An antibody Fv against a Cro-like protein

A glutamine in a loop of the target, a Cro-like protein, lay where all three VH binding loops of an antibody Fv met. Substitutions in this Fv were tried in succession, each variant being made from the best design so far, called the parent. All structures and changes in binding were computed, and none was measured.

Target sequence: MQLLLYEARKKAGYTQKDIADKLGISETAYRQKELDQYEFKLTEMFKIADILDKDIGDIFTRKTSRKVE

Starting Fv: VH: EVQLVQSGAEVKKPGASVKVSCKASGYTFTGYGMHWVRQAPGQGLEWIGYINPNLGRTTYRRKFQGRVTMTADTSTSTVYMELSSLRSEDTAVYYCARLPTEGDGPGLGYWGQGTLVTVSS VL: DVQVTQSPSSLSASVGDRVTITCRSSQSLQDDDGDNLLSWYLHKPGKAPQLLIYEASKRASGVPDRFSGSGSGTDFTLTISSLQPEDFATYYCQQFYDNLYTFGQGTKVEIK

Computed backbone of the complex, before any changes:
């Protein structure tokens, strides 16, 4: 899971559908990228950073490990 | 032309570990998550977890947490699944599987041939 | 955790029969777009599973049109309109609404 993205999205009050609509992709496509099933395109990452008013480095990280809950 | 080729059958004793490989070809390896699914004799399909091979991030079913480790080697386009502290109930055929190309739906569309792991005393 | 349960566990049928298999989820699998996050698979001994249906009702590439999926929310159905000899197999539903790809227990379709 893109954990920093998930947290920033939730804090901003957006659903996965809200972000997906702004990117022009299906909610399923967005969900699977947020879950690390597919990679975000660079253009999508820039758009998400703008939507969330964050720097890319505050949202997307290469080293975030998902922990079991 | 997507192909997932798995390592050969293994026979193990209880308490040992097994490491199954899945070599991918015909696509950009780092672009897709790799899933592992098993079927014990007389049982249904059981999802184990997945790895993002670009990021090394993993998600495991709670049942396997602490016993399963998935890794990826991008230089060889190979995913590994290691299961430790083996028990007789871990006897199963283990499959690697990949999601379809983005936009073609979210099911597990590509599968390896399976690897039989037999755990016997 | 989302659980999915299939019915029946097994059935006997003849070539040409219409076969119906059901899958019930412990919670709704419908996302905010209205898509149902459920897939159907076919599995024969000695072969890898084959994706038949994704998003409850969409046929995967190369899947014959005798296979159809329906349902929404918690109740889903796989229908084989005219059973062929190659369709004797075990069928699985599988949800991906949560981050866990949970399979049903399977439905074995046997020759009568």
């Amino acid at each position: 899971m893109q954990l920093l993205l998930y947290e920033a999205r939730k804090k901003a009050g957006y659903t996965q559908k809200d972000i997906a609509d702004k990117l022009g992709i299906s909610e399923t496509a967005y969900r699977q990228k947020e879950l690390d099933q597919y990679e975000f395109k660079l253009t999508e990452m820039f758009k998400i950073a703008d939507i969330l008013d964050k720097d890319i480095g505050d949202i997307f990280t290469r080293k975030t490990s998902r922990k079991v809950e | 032309e997507v192909q997932l080729v798995q390592s050969g059958a293994e026979v193990k004793k209880p308490g040992a570990s097994v490491k199954v490989s899945c070599k991918a070809s015909g696509y950009t390896f780092t672009g897709y998550g790799m899933h592992w699914v098993r079927q014990a004799p007389g049982q249904g399909l059981e999802w184990i977890g997945y790895i993002n091979p670009n990021l090394g991030r993993t998600t495991y079913r709670r049942k396997f947490q602490g016993r399963v480790t998935m890794t990826a080697d991008t230089s060889t386009s190979t995913v590994y699944m290691e299961l430790s502290s083996l028990r007789s109930e871990d006897t199963a055929v283990y499959y690697c599987a990949r999601l379809p190309t983005e936009g073609d739906g979210p099911g597990l569309g590509y599968w390896g041939q399976g690897t039989l792991v037999t755990v016997s005393s | 955790d989302v659980q999915v349960t299939q019915s029946p566990s097994s059935l006997s049928a003849s070539v040409g029969d219409r076969v119906t298999i059901t899958c019930r989820s412990s919670q709704s699998l419908q996302d905010d777009d209205g898509d149902n996050l459920l897939s159907w698979y076919l599995h024969k001994p000695g072969k890898a599973p084959q994706l038949l249906i994704y998003e409850a009702s969409k046929r995967a590439s190369g899947v014959p049109d005798r296979f159809s999926g329906s349902g929404s929310g918690t109740d889903f159905t796989l229908t084989i309109s005219s059973l062929q000899p190659e369709d004797f197999a075990t069928y699985y539903c599988q949800q991906f609404y949560d981050n866990l790809y949970t399979f049903g227990q399977g439905t074995k379709v046997e020759i009568k």

Numbering is sequential along each chain; binder residues are marked VH or VL, and unmarked residues belong to the target. The glutamine, Gln37, hydrogen-bonded to VH Gly33 and VH His35, while its neighbour Tyr38 lay against VH Tyr32 and VH Leu99. The second VH loop covered Asp36, and a run of VL aspartates faced Lys17, Glu27 and Thr28.

The first variant carried VL D33M. The aspartate had formed a salt bridge with Lys17 and backbone-mediated hydrogen bonds with Glu27, despite the nearby negative charges of Asp21 and Glu27. Against the parent, the substitution was predicted to leave the Fv a far poorer binder. No reliable complex emerged, but methionine presumably forfeited the pairing with Lys17.

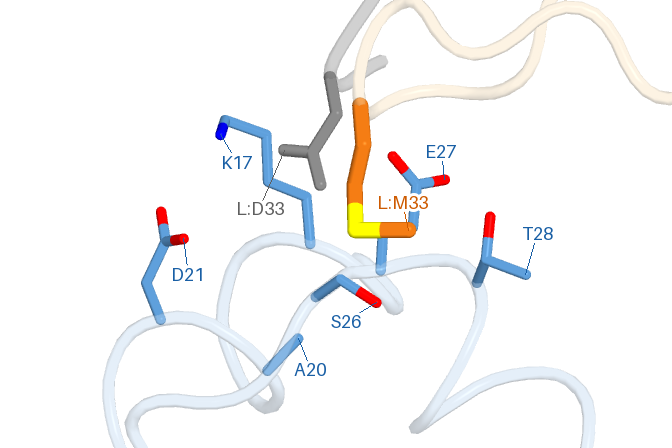
VL D33M laid onto the parent's pose near Lys17, Asp21 and Glu27, with the old side chain gray, the new one orange and target residues blue. These views use one predicted model apiece and draw its polar contacts as dashes; the description keeps to bonds found in a majority of the models.

VH N54D and VH R57Y were tried together. The asparagine had only grazed Glu39, whereas the arginine paired with Asp36 and hydrogen-bonded to Gln2 and the backbones of Met1 and Thr61. What the pair produced was weaker predicted binding, with no dependable pose. Removing a positive charge and adding a negative one beside Asp36 and Glu39 may have been unfavourable, though the effects could not be separated.

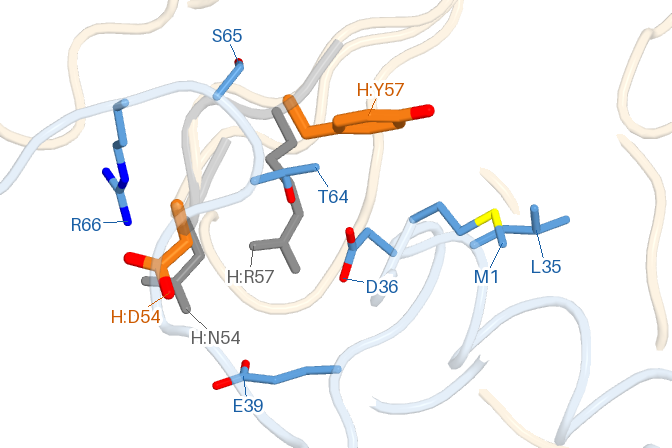
VH R57Y and VH N54D with Met1, Asp36 and Glu39.

VH R57K exchanged the same arginine, the partner of Asp36, for another cation. Computed affinity stayed about level, and the parent was retained. Lysine hydrogen-bonded to Thr61 and the Met1 backbone but lacked the salt bridge. New VL contacts with Thr28 and Arg31 may have compensated.

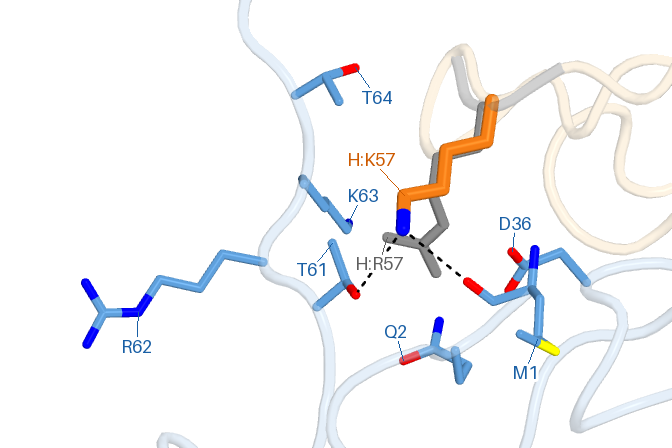
VH R57K with Met1, Gln2, Asp36 and Thr61.

VH T30V and VH G33D replaced a threonine at the fringe of Glu39 and the glycine whose backbone bonded to that of Gln37. Relative to the parent, they made the Fv a much poorer binder in the prediction, and its placement became uncertain. An aspartate might have crowded Gln37 or been repelled by Asp36, although the valine could also have contributed.

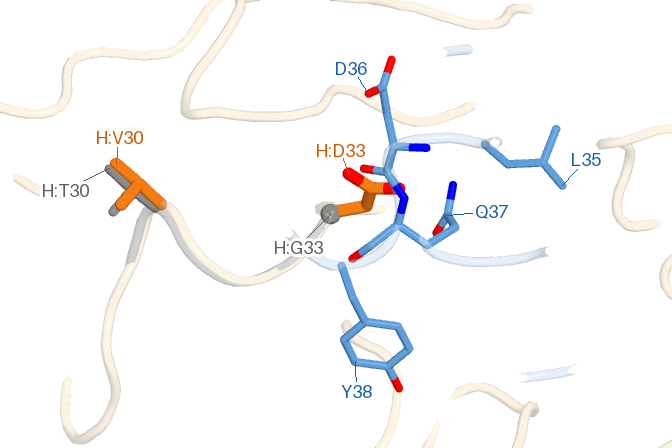
VH G33D and VH T30V laid onto the parent's pose beside Asp36, Gln37 and Tyr38.

VH P100M altered a proline whose backbone hydrogen-bonded to Tyr38. The variant showed improved predicted binding and became the parent. Methionine kept that bond. Elsewhere, VH Pro106 settled against Gln32, the backbones of VL Phe96 and VL Tyr97 bonded to Gln32 and Arg31 respectively, and VL Asn99 left Leu35. Since the new side chain gained no contact of its own, release of the proline's backbone constraint may have let the loops fit the target helix better.

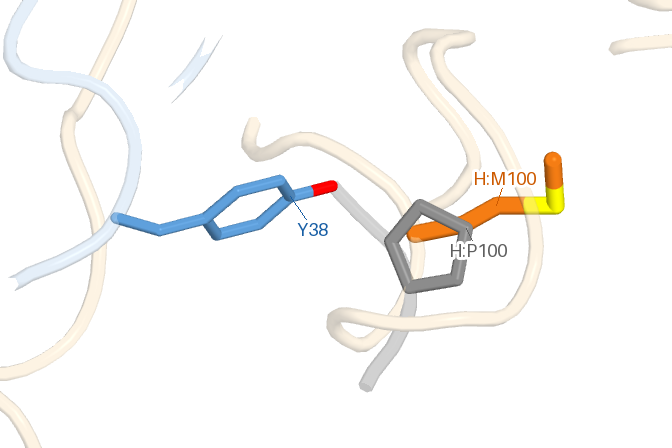
VH P100M beside Tyr38.

VH G33N placed an amide side chain on the glycine that bonded to the Gln37 backbone. It was predicted to leave the Fv a far poorer binder than its new parent. The complex could not be modelled with confidence. Asparagine is neutral, so bulk or buried polarity seemed a likelier cause than charge, which would also fit the earlier aspartate.

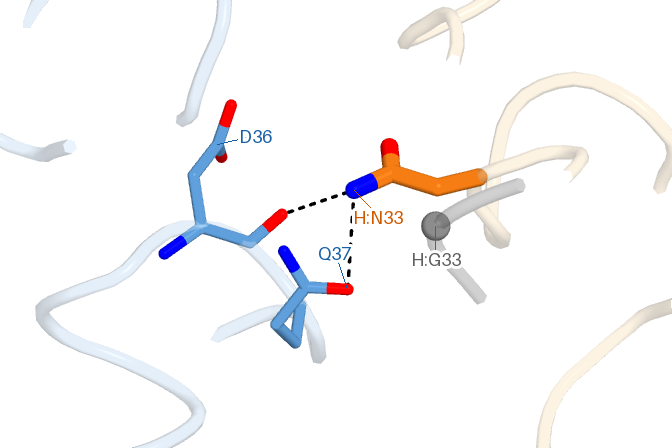
VH G33N beside Asp36 and Gln37.

VL D33E came with VL Y101K. The aspartate had engaged Lys17 and Glu27, and the tyrosine had hydrogen-bonded to Gln32 while resting on Gln37. The result was weaker computed binding. Glutamate lost the salt bridge and hydrogen bonds yet remained near the like charge of Glu27; lysine touched Gln37 but made no bond to Gln32. VH Asn52 also lost a bond to Asp36. Charge alone apparently did not preserve the Lys17 pairing, though either substitution could have caused the decline.

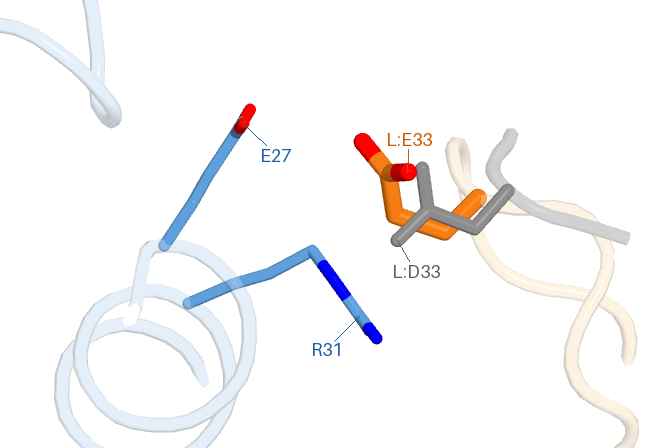
VL D33E near Glu27 and Arg31, with the parent laid onto the variant's pose.

VH Y32W enlarged the aromatic ring that lay against Tyr38. Predicted affinity fell sharply relative to the parent, and no trustworthy pose was found. The indole was perhaps too broad for the space beside Tyr38.

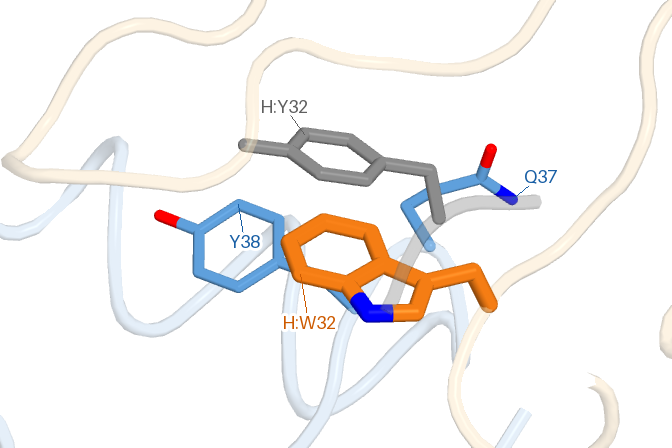
VH Y32W beside Gln37 and Tyr38.

The next variant combined VH L99E, VL D31S and VL Y101L. The leucine had contacted Gln37 and Tyr38, the aspartate had bonded to Thr28 while lying against Glu27, and the tyrosine had spanned Gln32 and Gln37. Together they made the Fv a much poorer predicted binder, without a well-defined complex. Burying a carboxylate in place of leucine and losing the tyrosine hydroxyl were both plausible costs.

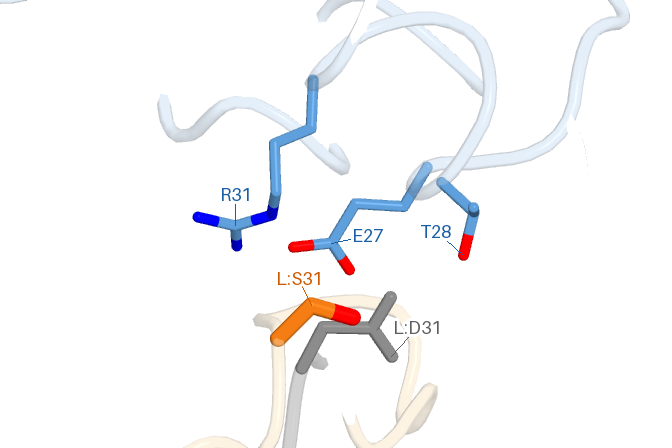
VL D31S laid onto the parent's pose near Glu27, Thr28 and Arg31.

VH N52H and VL D31N changed an asparagine that hydrogen-bonded to Asp36 and Glu39, and the aspartate that bonded to Thr28. The variant showed greatly reduced binding in the calculation, and its contacts could not be assigned. A histidine ring may have been unable to reproduce the amide's bonding geometry, but neither substitution was tested alone.

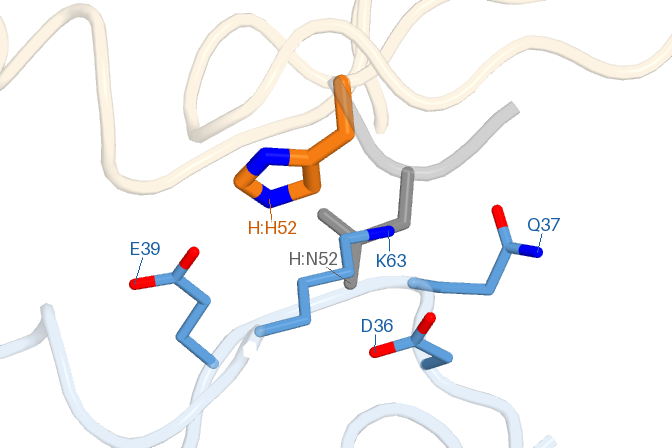
VH N52H with Asp36, Gln37, Glu39 and Lys63.

VH R57K, VH T101G and VL D31S were then combined. In this parent the arginine paired with Asp36, bonded to Gln2 and lay along Lys63 and Thr64; the threonine skimmed Tyr38, and the aspartate bonded to Thr28. The set was predicted to leave the Fv a far poorer binder. Lysine bonded only to the Met1 backbone, while glycine and serine made marginal contact. VH Asn52 lost its bond to Glu39, and VH Glu102 approached the like charge of Glu44. A loosened hold on Asp36 and Glu39 was a possible cause.

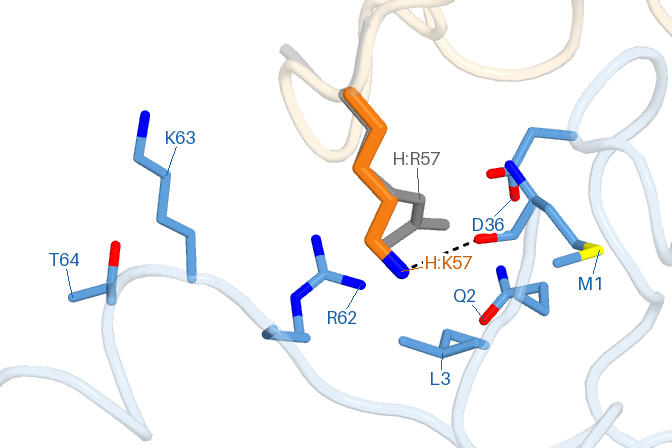
VH R57K with Met1, Gln2, Asp36 and Lys63.

VH R57K was also paired with VL D33F, replacing the salt-bridge partners of Asp36 and Lys17 respectively. What this produced was much weaker predicted binding and no credible pose. Phenylalanine could not pair with Lys17 and probably suited that charged surface badly, though the lysine may have shared responsibility.

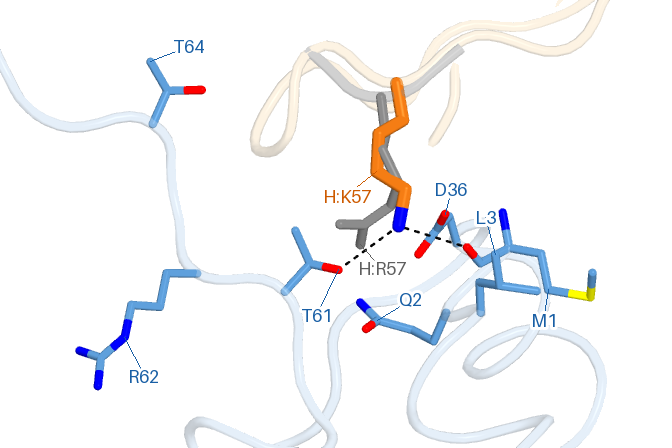
VH R57K with Gln2, Asp36, Thr61 and Arg62.

VH R57K was next made alone, removing the guanidinium of the residue that engaged Asp36 and Gln2. Computed affinity fell steeply, and the pose was unresolved. The same substitution had been tolerated before VH P100M was adopted. The altered fit may have depended more on arginine's broad, planar bonding group, but the contacts did not establish why the backgrounds differed.

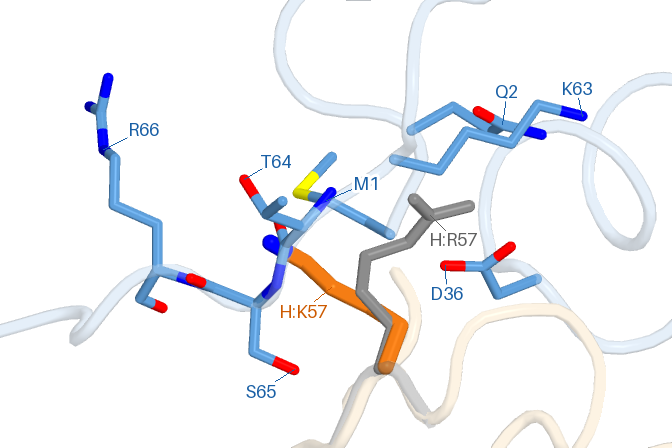
VH R57K laid onto the parent's pose near Gln2, Asp36 and Thr64.

VH G31V added a branched side chain where glycine had only brushed Gln37, Tyr38 and Glu39. Relative to the parent, it made the Fv a far poorer binder in the model. No reliable structure explained this; valine may have lacked room or disfavoured a loop conformation open to glycine.

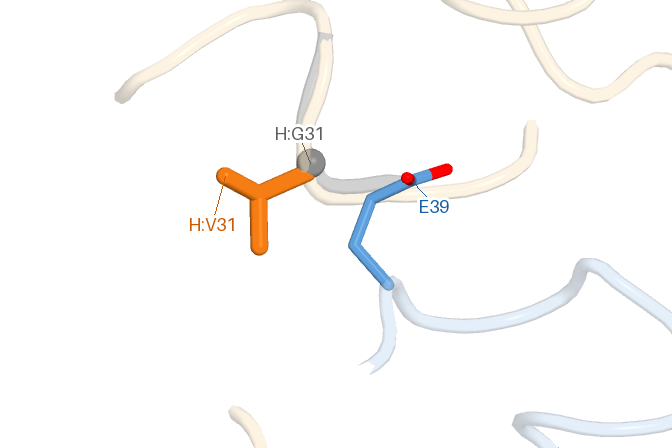
VH G31V beside Glu39.

VH G33A and VL D31S replaced the glycine bonded to Gln37 and the aspartate that bonded to Thr28 next to Glu27. The variant showed improved predicted binding and became the parent. Alanine preserved the backbone bond and added packing against Gln37, suggesting room for a methyl group where larger polar groups had fared badly. Serine gave up the Thr28 bond but removed a negative charge beside Glu27. VL Tyr101 also gained a bond to Gln37, and VL Asn99 returned to Leu35. Neither substitution could be credited alone, and the earlier losses in variants carrying this serine may have come from its companions.

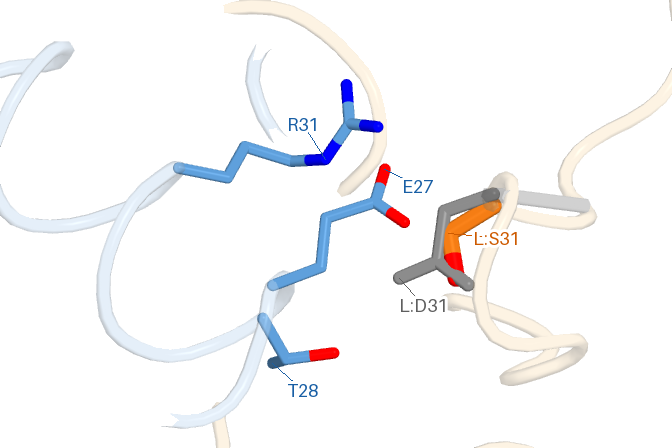
VL D31S with Glu27, Thr28 and Arg31.

VH T101D, VH E102D and VL F96L followed. The threonine had scarcely reached Tyr38, the glutamate had paired with Lys33 while touching Tyr38, and the phenylalanine backbone had bonded to Gln32. The set was predicted to leave the Fv a better binder, and all three were carried forward. Those contacts persisted, but the shorter VH Asp102 no longer lay close to Glu44. VH Arg57 gained a salt bridge with Glu39, and VH Thr59 bonded to the Met1 backbone. Less repulsion and the added bonds probably helped, although individual contributions were not isolated.

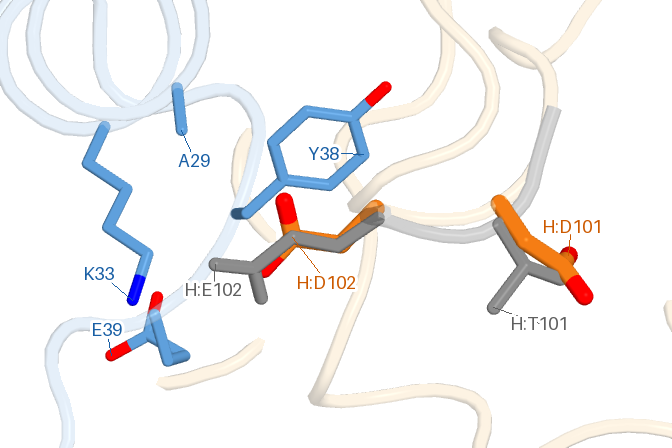
VH E102D and VH T101D with Lys33, Tyr38 and Glu39.

VH D101N neutralised the newly introduced aspartate at the edge of Tyr38. What it produced was essentially unaltered predicted binding, so the parent was kept. Asparagine made the same glancing contact, suggesting that charge mattered little here.

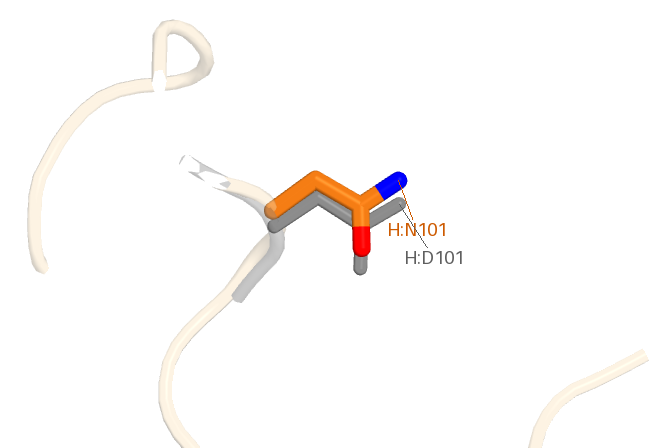
VH D101N, with no target residue close enough to be drawn.

VH G105A added a methyl group to another residue in faint contact with Tyr38. Computed affinity stayed roughly level, and the substitution was not adopted. Alanine had no persistent target contact. VH Asp104 gained a bond to Ser26 and VL Tyr101 met Leu35, while VH Asp102 left Tyr38, changes that may have offset one another.

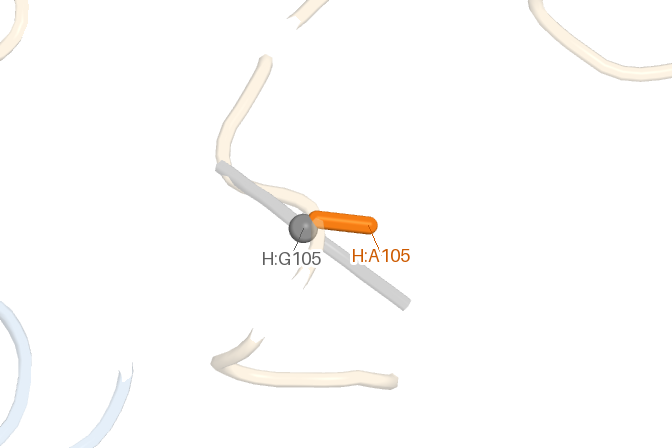
VH G105A, with no target residue near enough to appear.

The best design therefore carried VH G33A, P100M, T101D and E102D with VL D31S and F96L. It was predicted to bind far better than the starting Fv, and its interface was modelled with moderate confidence.

Final Fv: VH: EVQLVQSGAEVKKPGASVKVSCKASGYTFTGYAMHWVRQAPGQGLEWIGYINPNLGRTTYRRKFQGRVTMTADTSTSTVYMELSSLRSEDTAVYYCARLMDDGDGPGLGYWGQGTLVTVSS VL: DVQVTQSPSSLSASVGDRVTITCRSSQSLQSDDGDNLLSWYLHKPGKAPQLLIYEASKRASGVPDRFSGSGSGTDFTLTISSLQPEDFATYYCQQLYDNLYTFGQGTKVEIK

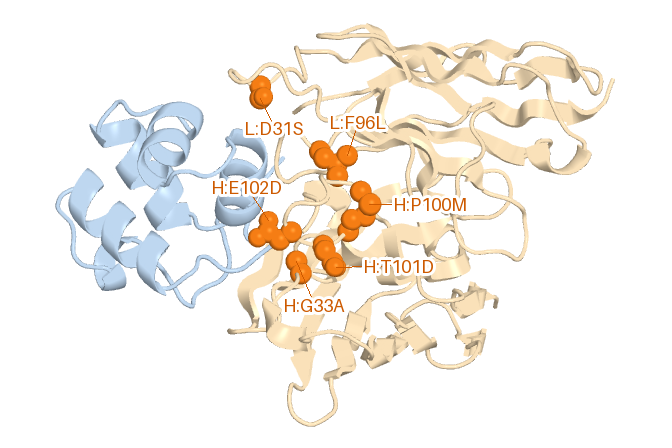
The whole final complex, with the target pale blue, the binder pale orange and side chains that differ from the start as orange spheres.

Overall, the predictions favoured a close fit around Gln37 and Tyr38, supplied by VH Tyr32, Ala33, His35, Tyr50 and Leu99, with VL Tyr101 reaching across to Gln32. Methionine was preferred to proline at VH 100. Around this centre they favoured polar groups of particular shape and length: VH Asn52 and VH Arg57 for Asp36 and Glu39, and VL Asp33 for Lys17. A short acid at VH 102 for Lys33, a small neutral residue at VL 31 beside Glu27 and leucine at VL 96 were favoured as parts of combinations, as was VH Ala33.

The predictions argued against valine at VH 31, tryptophan at VH 32 and polar side chains larger than alanine at VH 33. Every variant that replaced VL Asp33 or VL Tyr101 lost predicted affinity, and lysine was an unreliable substitute for VH Arg57. Peripheral VH 101 and VH 105 tolerated modest changes, whereas the salt bridges appeared to need matching geometry as well as matching charge.